Biochemist: A tryptophan near the target's N terminus catches my eye, with its broad ring. The target is a four helix bundle protein from a Gemmatimonadaceae bacterium, and the binder is a 67-residue minibinder.

Target: MEIWQRAHAMAMDVHRASGRMRGATHVSLRNQLVRAAMSVPTNIVEGRAQRTEPDFRRFLGYAVASLDEVEYHLIVARDIKAMKDPDFRSLLAQVTLIRKQTHALIKKLKPAATSQKSR

Starting binder: SRRRRERRLAARFMRSLRRRFERILERLAGSSSSSFVGFLDMSAEELREMAERMLEAYSRLFRDLLA

Structure prediction before any mutation:
Amino acid sequence: MEIWQRAHAMAMDVHRASGRMRGATHVSLRNQLVRAAMSVPTNIVEGRAQRTEPDFRRFLGYAVASLDEVEYHLIVARDIKAMKDPDFRSLLAQVTLIRKQTHALIKKLKPAATSQKSR
Amino acid sequence: SRRRRERRLAARFMRSLRRRFERILERLAGSSSSSFVGFLDMSAEELREMAERMLEAYSRLFRDLLA
């Protein structure tokens, strides 16, 4: 699974970059970033293990939400200078690609038979 | 302290991850076929190996955070 492999690699890269975010003032941000990053591939794998396409699609939605969390934390980390530009640019590019590929996969999967929109 | 709170959050997150991966592995072991999504080129065995690798890697990473 190509998006899974990219998401897992991104999570590993986030962990490596988080090691360069040393300092007591960044502990919460660093840990939130790492947890969000690990949630992306976890949701993809858990979705793949589902029995139906609508369920897989739902978990890919959770993966997209986790990708948005990673992006938010990356932006904050750059803005408060907890993360240097090369790390930020590299990780943001990975997040953007995975999001695009995840959305493409979501479009290929059948939605639930009833309305896709729960309101 | 903040460091103690962060260790508790990390431990809770890791326990949740372990339970999720254990459920995934159990589901894959109990299924004779899991080709629910026929356009993915991955066997149940490959997915199982991937989940095991992820659980090991993530456990190691959180061990570092808990130290």
């Amino acid at each position: 699974m190509e998006i899974w492999q990219r998401a897992h690699a991104m999570a590993m890269d986030v962990h490596r970059a988080s090691g360069r975010m040393r300092g007591a003032t960044h502990v919460s941000l660093r840990n939130q970033l790492v947890r969000a990053a690990m949630s992306v591939p976890t949701n993809i794998v858990e979705g793949r293990a589902q029995r139906t396409e609508p369920d897989f699609r739902r978990f890919l939605g959770y993966a997209v939400a986790s990708l948005d969390e990673v992006e938010y934390h990356l932006i904050v980390a750059r803005d408060i200078k907890a993360m240097k530009d090369p790390d930020f640019r590299s990780l943001l590019a990975q997040v953007t690609l995975i999001r695009k590929q995840t959305h493409a996969l979501i479009k290929k999967l059948k939605p639930a038979a009833t309305s896709q929109k729960s309101r | 302290s903040r460091r103690r709170r962060e260790r508790r959050l990390a431990a809770r997150f890791m326990r949740s991850l372990r339970r999720r991966f254990e459920r995934i592995l159990e589901r894959l072991a109990g299924s004779s076929s899991s080709s629910f999504v026929g356009f993915l080129d991955m066997s149940a065995e490959e997915l199982r190996e991937m989940a095991e690798r992820m659980l090991e890697a993530y456990s190691r990473l959180f061990r570092d955070l808990l130290a």

Structural biologist: That is target Trp4, which touches Met50 and Met54 in the binder's second helix. The binder's first helix and connecting loop also meet the target. All structures and verdicts here come from computation, not from measured affinities.

Biochemist: Would dropping binder variant p.Val37Ala/p.Leu40Pro/p.Met54Leu mean missing an improvement?

Structural biologist: No, predicted binding declines. Pro40 loses leucine's contacts with target Arg48 and Phe56, while Leu54 trades target Trp4 and Pro41 for His8. Binder Tyr58 also loses its hydrogen bond to His8. Ala37 gains a backbone bond to target Gln50, apparently too little to compensate.

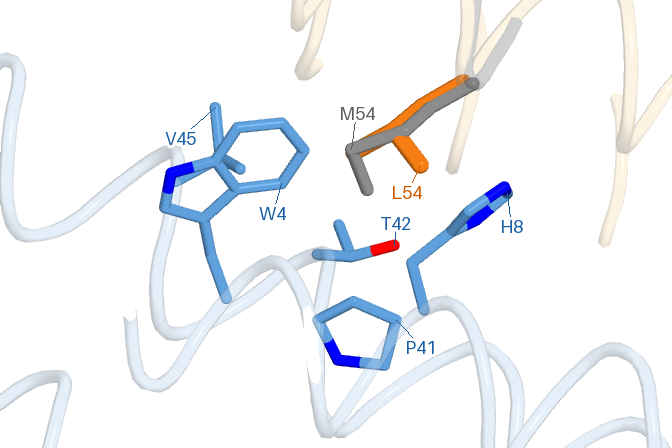
The p.Met54Leu substitution near target Trp4, His8, Pro41 and Val45, with the old side chain gray, the new one orange and target residues blue. Only one of the repeated predictions is pictured each time, with dashes for its possible hydrogen bonds; some don't hold up in repeat predictions, and the text doesn't count them.

Biochemist: Is p.Glu6Ile/p.Val37Ile/p.Asp64Glu bad news?

Structural biologist: Yes, modelled binding suffers. Isoleucine cannot make Glu6's hydrogen bonds to target Ser28 and Asn31. That may outweigh Ile37 reaching target Glu53 and Glu64 bonding to target His15.

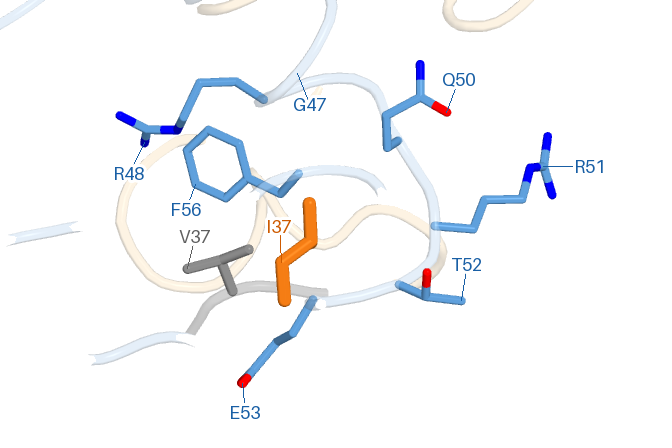
The p.Val37Ile substitution near target Arg48, Gln50 and Glu53.

Biochemist: Is p.Leu28Val an upgrade?

Structural biologist: More of a sidegrade, as predicted. Neither side chain touches the target consistently, so the starting design remains the current lead.

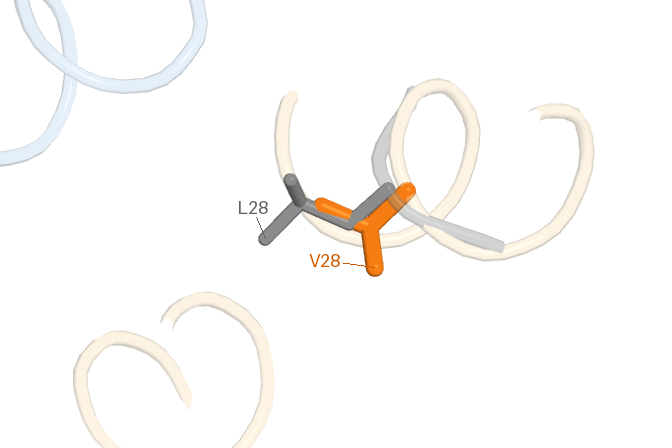
The p.Leu28Val substitution, with no target residue close enough to draw.

Biochemist: Rate p.Met54Trp/p.Tyr58Ile/p.Leu65Phe for affinity: positive, negative or null?

Structural biologist: Strongly negative in the prediction, with no reliable placement of the binder. Met54 normally fits against target Trp4, Pro41 and Val45, and Tyr58 against target His8, Met12 and Met38. Tryptophan might crowd the first patch and isoleucine underfill the second, but this step cannot separate the causes.

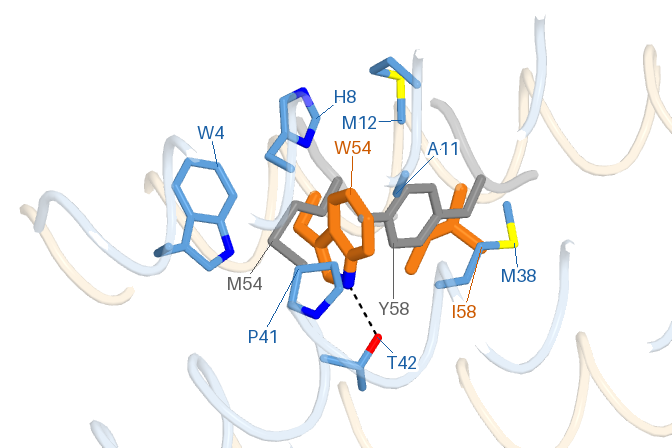
The p.Met54Trp/p.Tyr58Ile substitutions near target Trp4, His8, Met12 and Met38.

Biochemist: Would dropping p.Leu47Phe mean missing an improvement?

Structural biologist: Yes, it is predicted to bind better and becomes the current lead. Leucine touches target Arg48, whereas phenylalanine rests against target Val45, plausibly a better partner for a nonpolar side chain. Binder Phe39 also settles against target Thr52 and Phe56, so loop rearrangement may contribute.

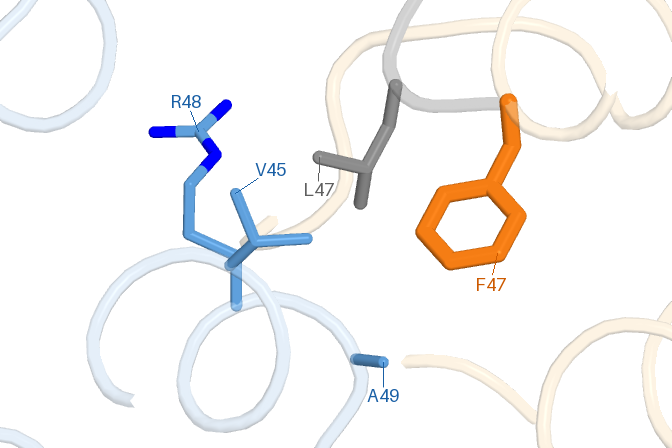
The p.Leu47Phe substitution beside target Val45, Arg48 and Ala49.

Biochemist: Does p.Arg20Glu/p.Phe36Ile/p.Phe39His spell trouble?

Structural biologist: Yes, predicted binding suffers badly, and no dependable complex emerges. Arg20 forms a salt bridge with target Glu46, which glutamate would probably repel. Histidine also puts a polar ring where Phe39 meets target Phe56. Either could matter.

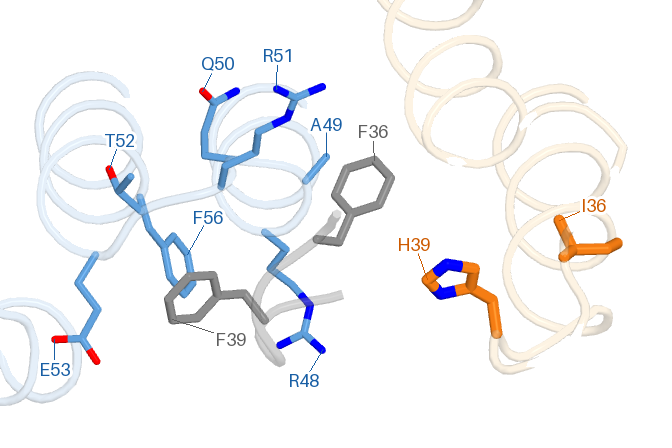
The p.Phe39His/p.Phe36Ile substitutions, overlaid on the earlier pose, near target Arg48, Thr52 and Phe56.

Biochemist: Is p.Arg20Asn/p.Arg27His/p.Phe36Leu an upgrade?

Structural biologist: No, a large computed downgrade, again with uncertain placement. Short, neutral asparagine cannot form the bridge to target Glu46, and histidine may lose Arg27's hydrogen bond to the target Ala49 backbone. Losing Arg20 is common to both steps, though neither isolates it.

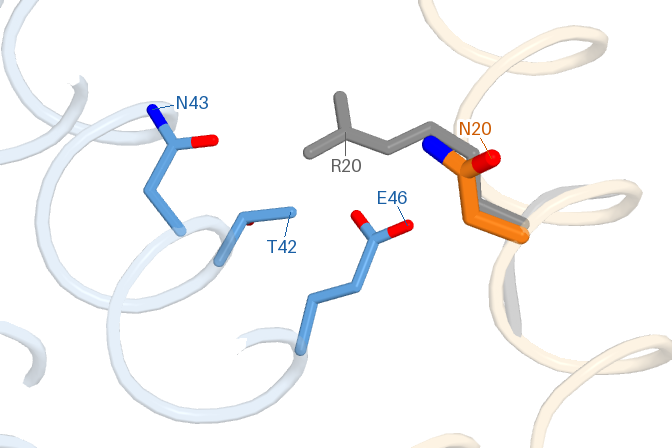
The p.Arg20Asn substitution, overlaid on the earlier pose, beside target Thr42, Asn43 and Glu46.

Biochemist: How would you rate p.Val37Arg?

Structural biologist: Null for predicted affinity, most likely. Valine only grazes target Gln50 and Arg51, and arginine merely brushes target Arg48. The current lead stays.

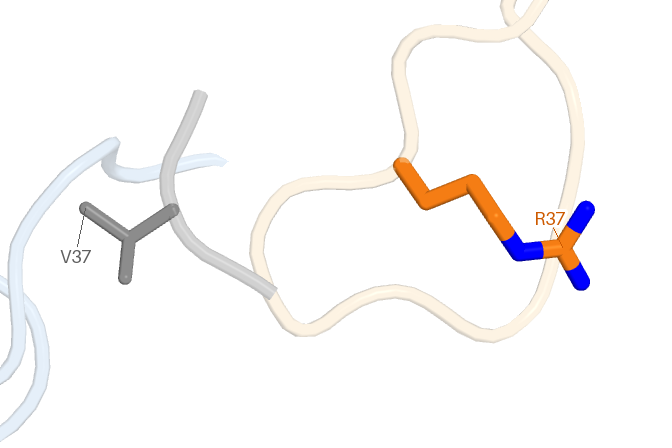
The p.Val37Arg substitution, with the old binder overlaid on the new pose and no target residue close enough to draw.

Biochemist: If I leave out p.Arg20Lys, do I miss a better binder?

Structural biologist: No, expected binding declines. Lysine keeps the salt bridge to target Glu46 but loses the hydrogen bond to target Asn43. Charge alone seems insufficient, since arginine's branched tip can serve both partners.

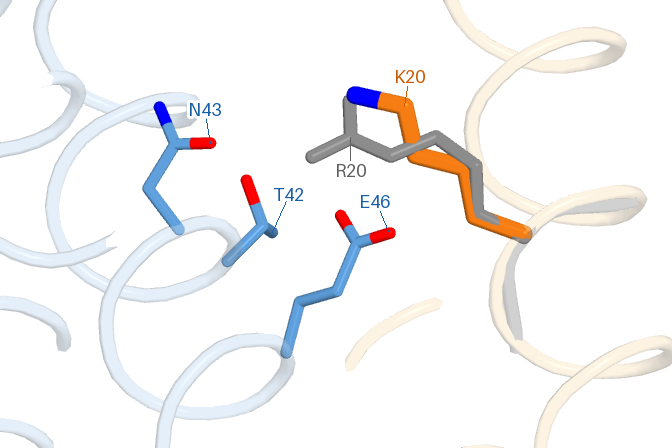
The p.Arg20Lys substitution beside target Thr42, Asn43 and Glu46.

Biochemist: Is p.Ser35His/p.Leu40Glu/p.Tyr58Phe bad news?

Structural biologist: Yes, modelled binding weakens. Without its hydroxyl, Phe58 loses the bond to target His8 and shifts toward target Val34 and Arg35. Glu40 gives up leucine's close fit with target Arg48 and Ala49. Both losses are suspects, while position 35 stays clear of the target.

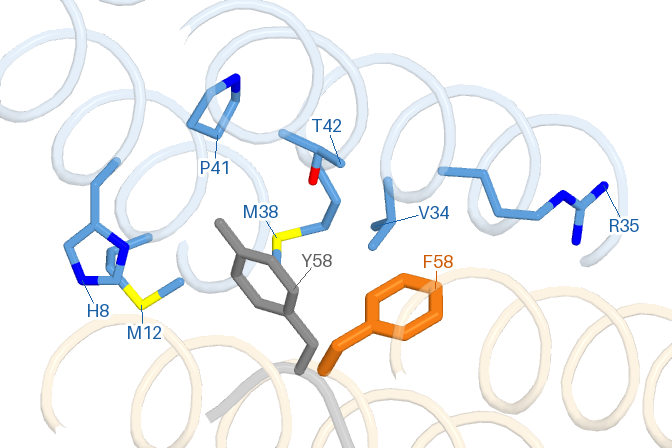
The p.Tyr58Phe substitution among target His8, Met12, Val34, Arg35 and Met38.

Biochemist: Is p.Leu9Phe an upgrade?

Structural biologist: No, a steep predicted downgrade. In the first helix, Leu9 lies against target Arg35, which phenylalanine hardly reaches, and binder Glu6 loses its salt bridge to that arginine. The rigid ring may disturb this arrangement, though the contacts only partly explain so large a drop.

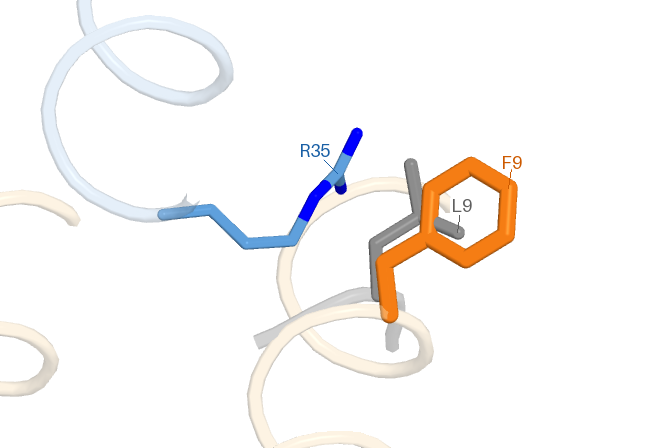
The p.Leu9Phe substitution beside target Arg35.

Biochemist: Positive, negative or null for p.Ile24Ala/p.Ser31Arg/p.Leu61Val?

Structural biologist: Positive in the prediction, so this becomes the current lead. Ala24 withdraws from target Glu46 and Ala49, while binder Leu28 and Phe47 now reach Ala49, perhaps using the freed space. Val61 keeps leucine's contacts with target Met12, His15 and Met38. Arg31 meets target Arg51 despite their like charges. No single substitution can take the credit.

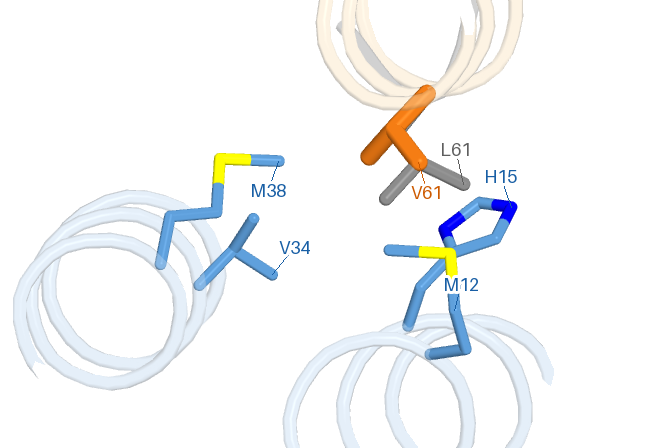
The p.Leu61Val substitution beside target Met12, His15, Val34 and Met38.

Biochemist: Would dropping p.Leu9Met/p.Ala24Val/p.Leu40Glu cost me a better binder?

Structural biologist: No, computed binding falls. Val24 adds contact with target Val45, Glu46 and Ala49, but binder Leu28 loses Ala49, consistent with crowding. Glu40 lets go of target Arg48, which may also hurt. Met9, like the leucine it replaces, only skims target Arg35.

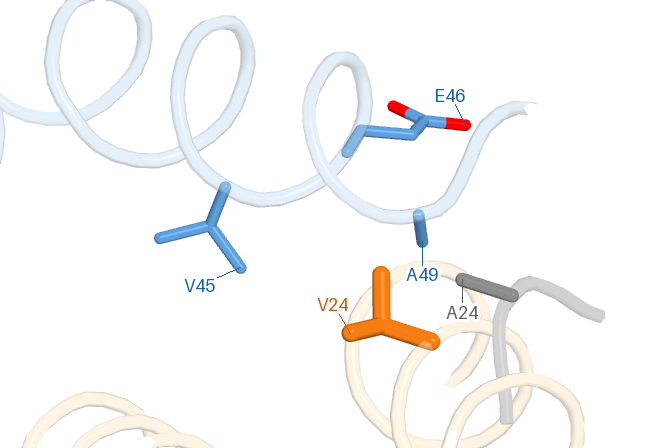
The p.Ala24Val substitution beside target Val45, Glu46 and Ala49.

Biochemist: Does p.Phe36His spell trouble?

Structural biologist: No, the prediction is neutral. Neither ring has a lasting partner on the target, and the current lead is unchanged.

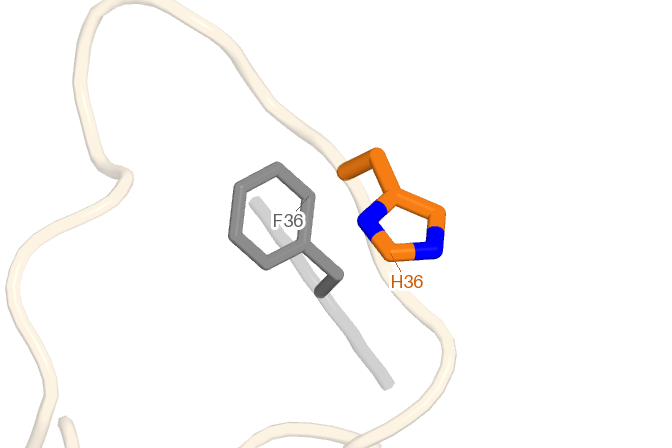
The p.Phe36His substitution, with the old binder overlaid on the new pose and no target residue close enough to draw.

Biochemist: Is p.Leu40Asp/p.Met42Leu/p.Leu66Phe an upgrade?

Structural biologist: A predicted sidegrade, so it is not carried forward. Asp40 swaps leucine's packing for a backbone-mediated hydrogen bond with target Arg48, and Leu42 nestles against that arginine. Phe66 stays peripheral. These new contacts may offset binder Tyr58 losing its bond to target His8.

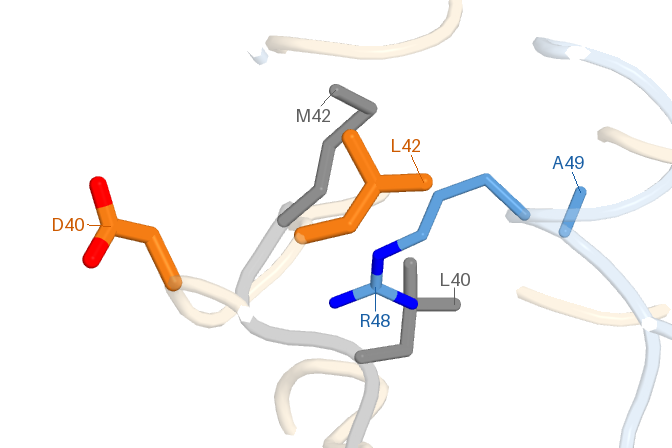
The p.Leu40Asp/p.Met42Leu substitutions near target Arg48 and Ala49, with the old binder overlaid on the new pose.

Biochemist: How would you rate p.Phe36His/p.Phe39Leu/p.Met50Ile?

Structural biologist: Positive for modelled affinity, making it the current lead. Leu39 moves to target Leu109 and gains a backbone-mediated bond with target Glu53. Binder Leu40 takes over Phe39's former contacts with target Thr52, Glu53 and Phe56. Ile50 keeps methionine's partners, target Trp4 and Val45. His36 made no difference alone, which suggests the other substitutions drive the gain.

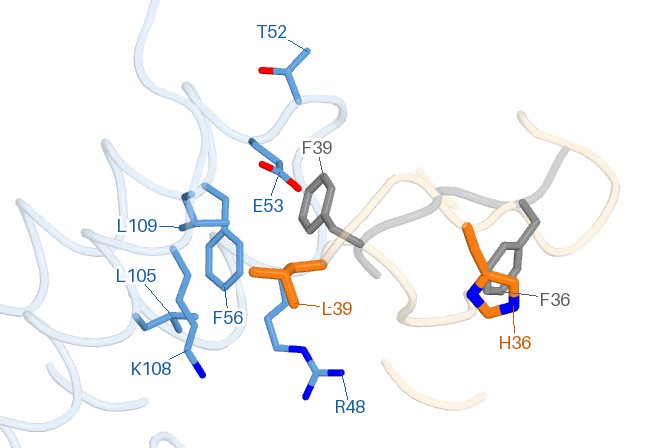
The p.Phe39Leu/p.Phe36His substitutions near target Thr52, Glu53, Phe56 and Leu109.

Biochemist: Which design comes out best overall?

Structural biologist: That one, combining p.Ile24Ala/p.Ser31Arg/p.Phe36His/p.Phe39Leu/p.Leu47Phe/p.Met50Ile/p.Leu61Val. It is predicted to bind far better than the start, with a confidently modelled interface.

Final binder: SRRRRERRLAARFMRSLRRRFERALERLAGRSSSSHVGLLDMSAEEFREIAERMLEAYSRVFRDLLA

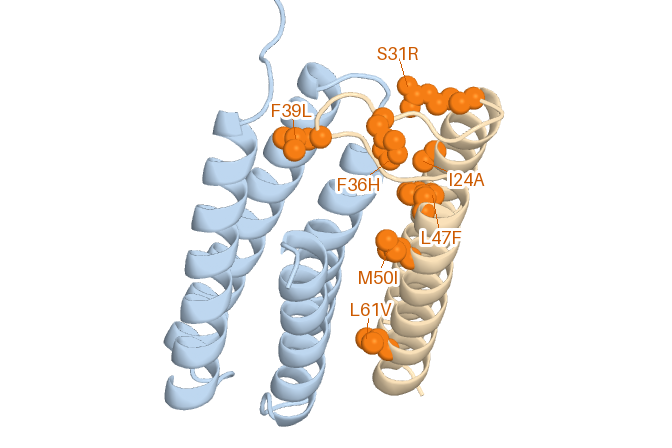
The final complex, with the target pale blue, the binder pale orange and side chains differing from the start as orange spheres.

Biochemist: So what does this target want from a binder?

Structural biologist: The predictions favor a nonpolar stripe along the second helix. Binder Phe47, Ile50 and Met54 cover the patch around target Trp4 and Val45, while Tyr58, Val61 and Phe62 surround target Met38. In the first helix, Phe13, Leu17 and Phe21 meet target Met38 and Thr42, although they are never varied. In the loop, leucines at 39 and 40 suit target Leu109 and Phe56.

Among polar contacts, the clearest preference is binder Arg20 for target Asn43 and Glu46. Grouped substitutions more tentatively support Glu6 near target Asn31 and Arg35, Tyr58's hydroxyl near target His8, and a small residue at binder position 24.

The models argue against replacing Arg20, even with lysine, and against phenylalanine at binder position 9. Proline or glutamate at 40, and tryptophan at 54 with isoleucine at 58, also look risky, though they appear only alongside other changes.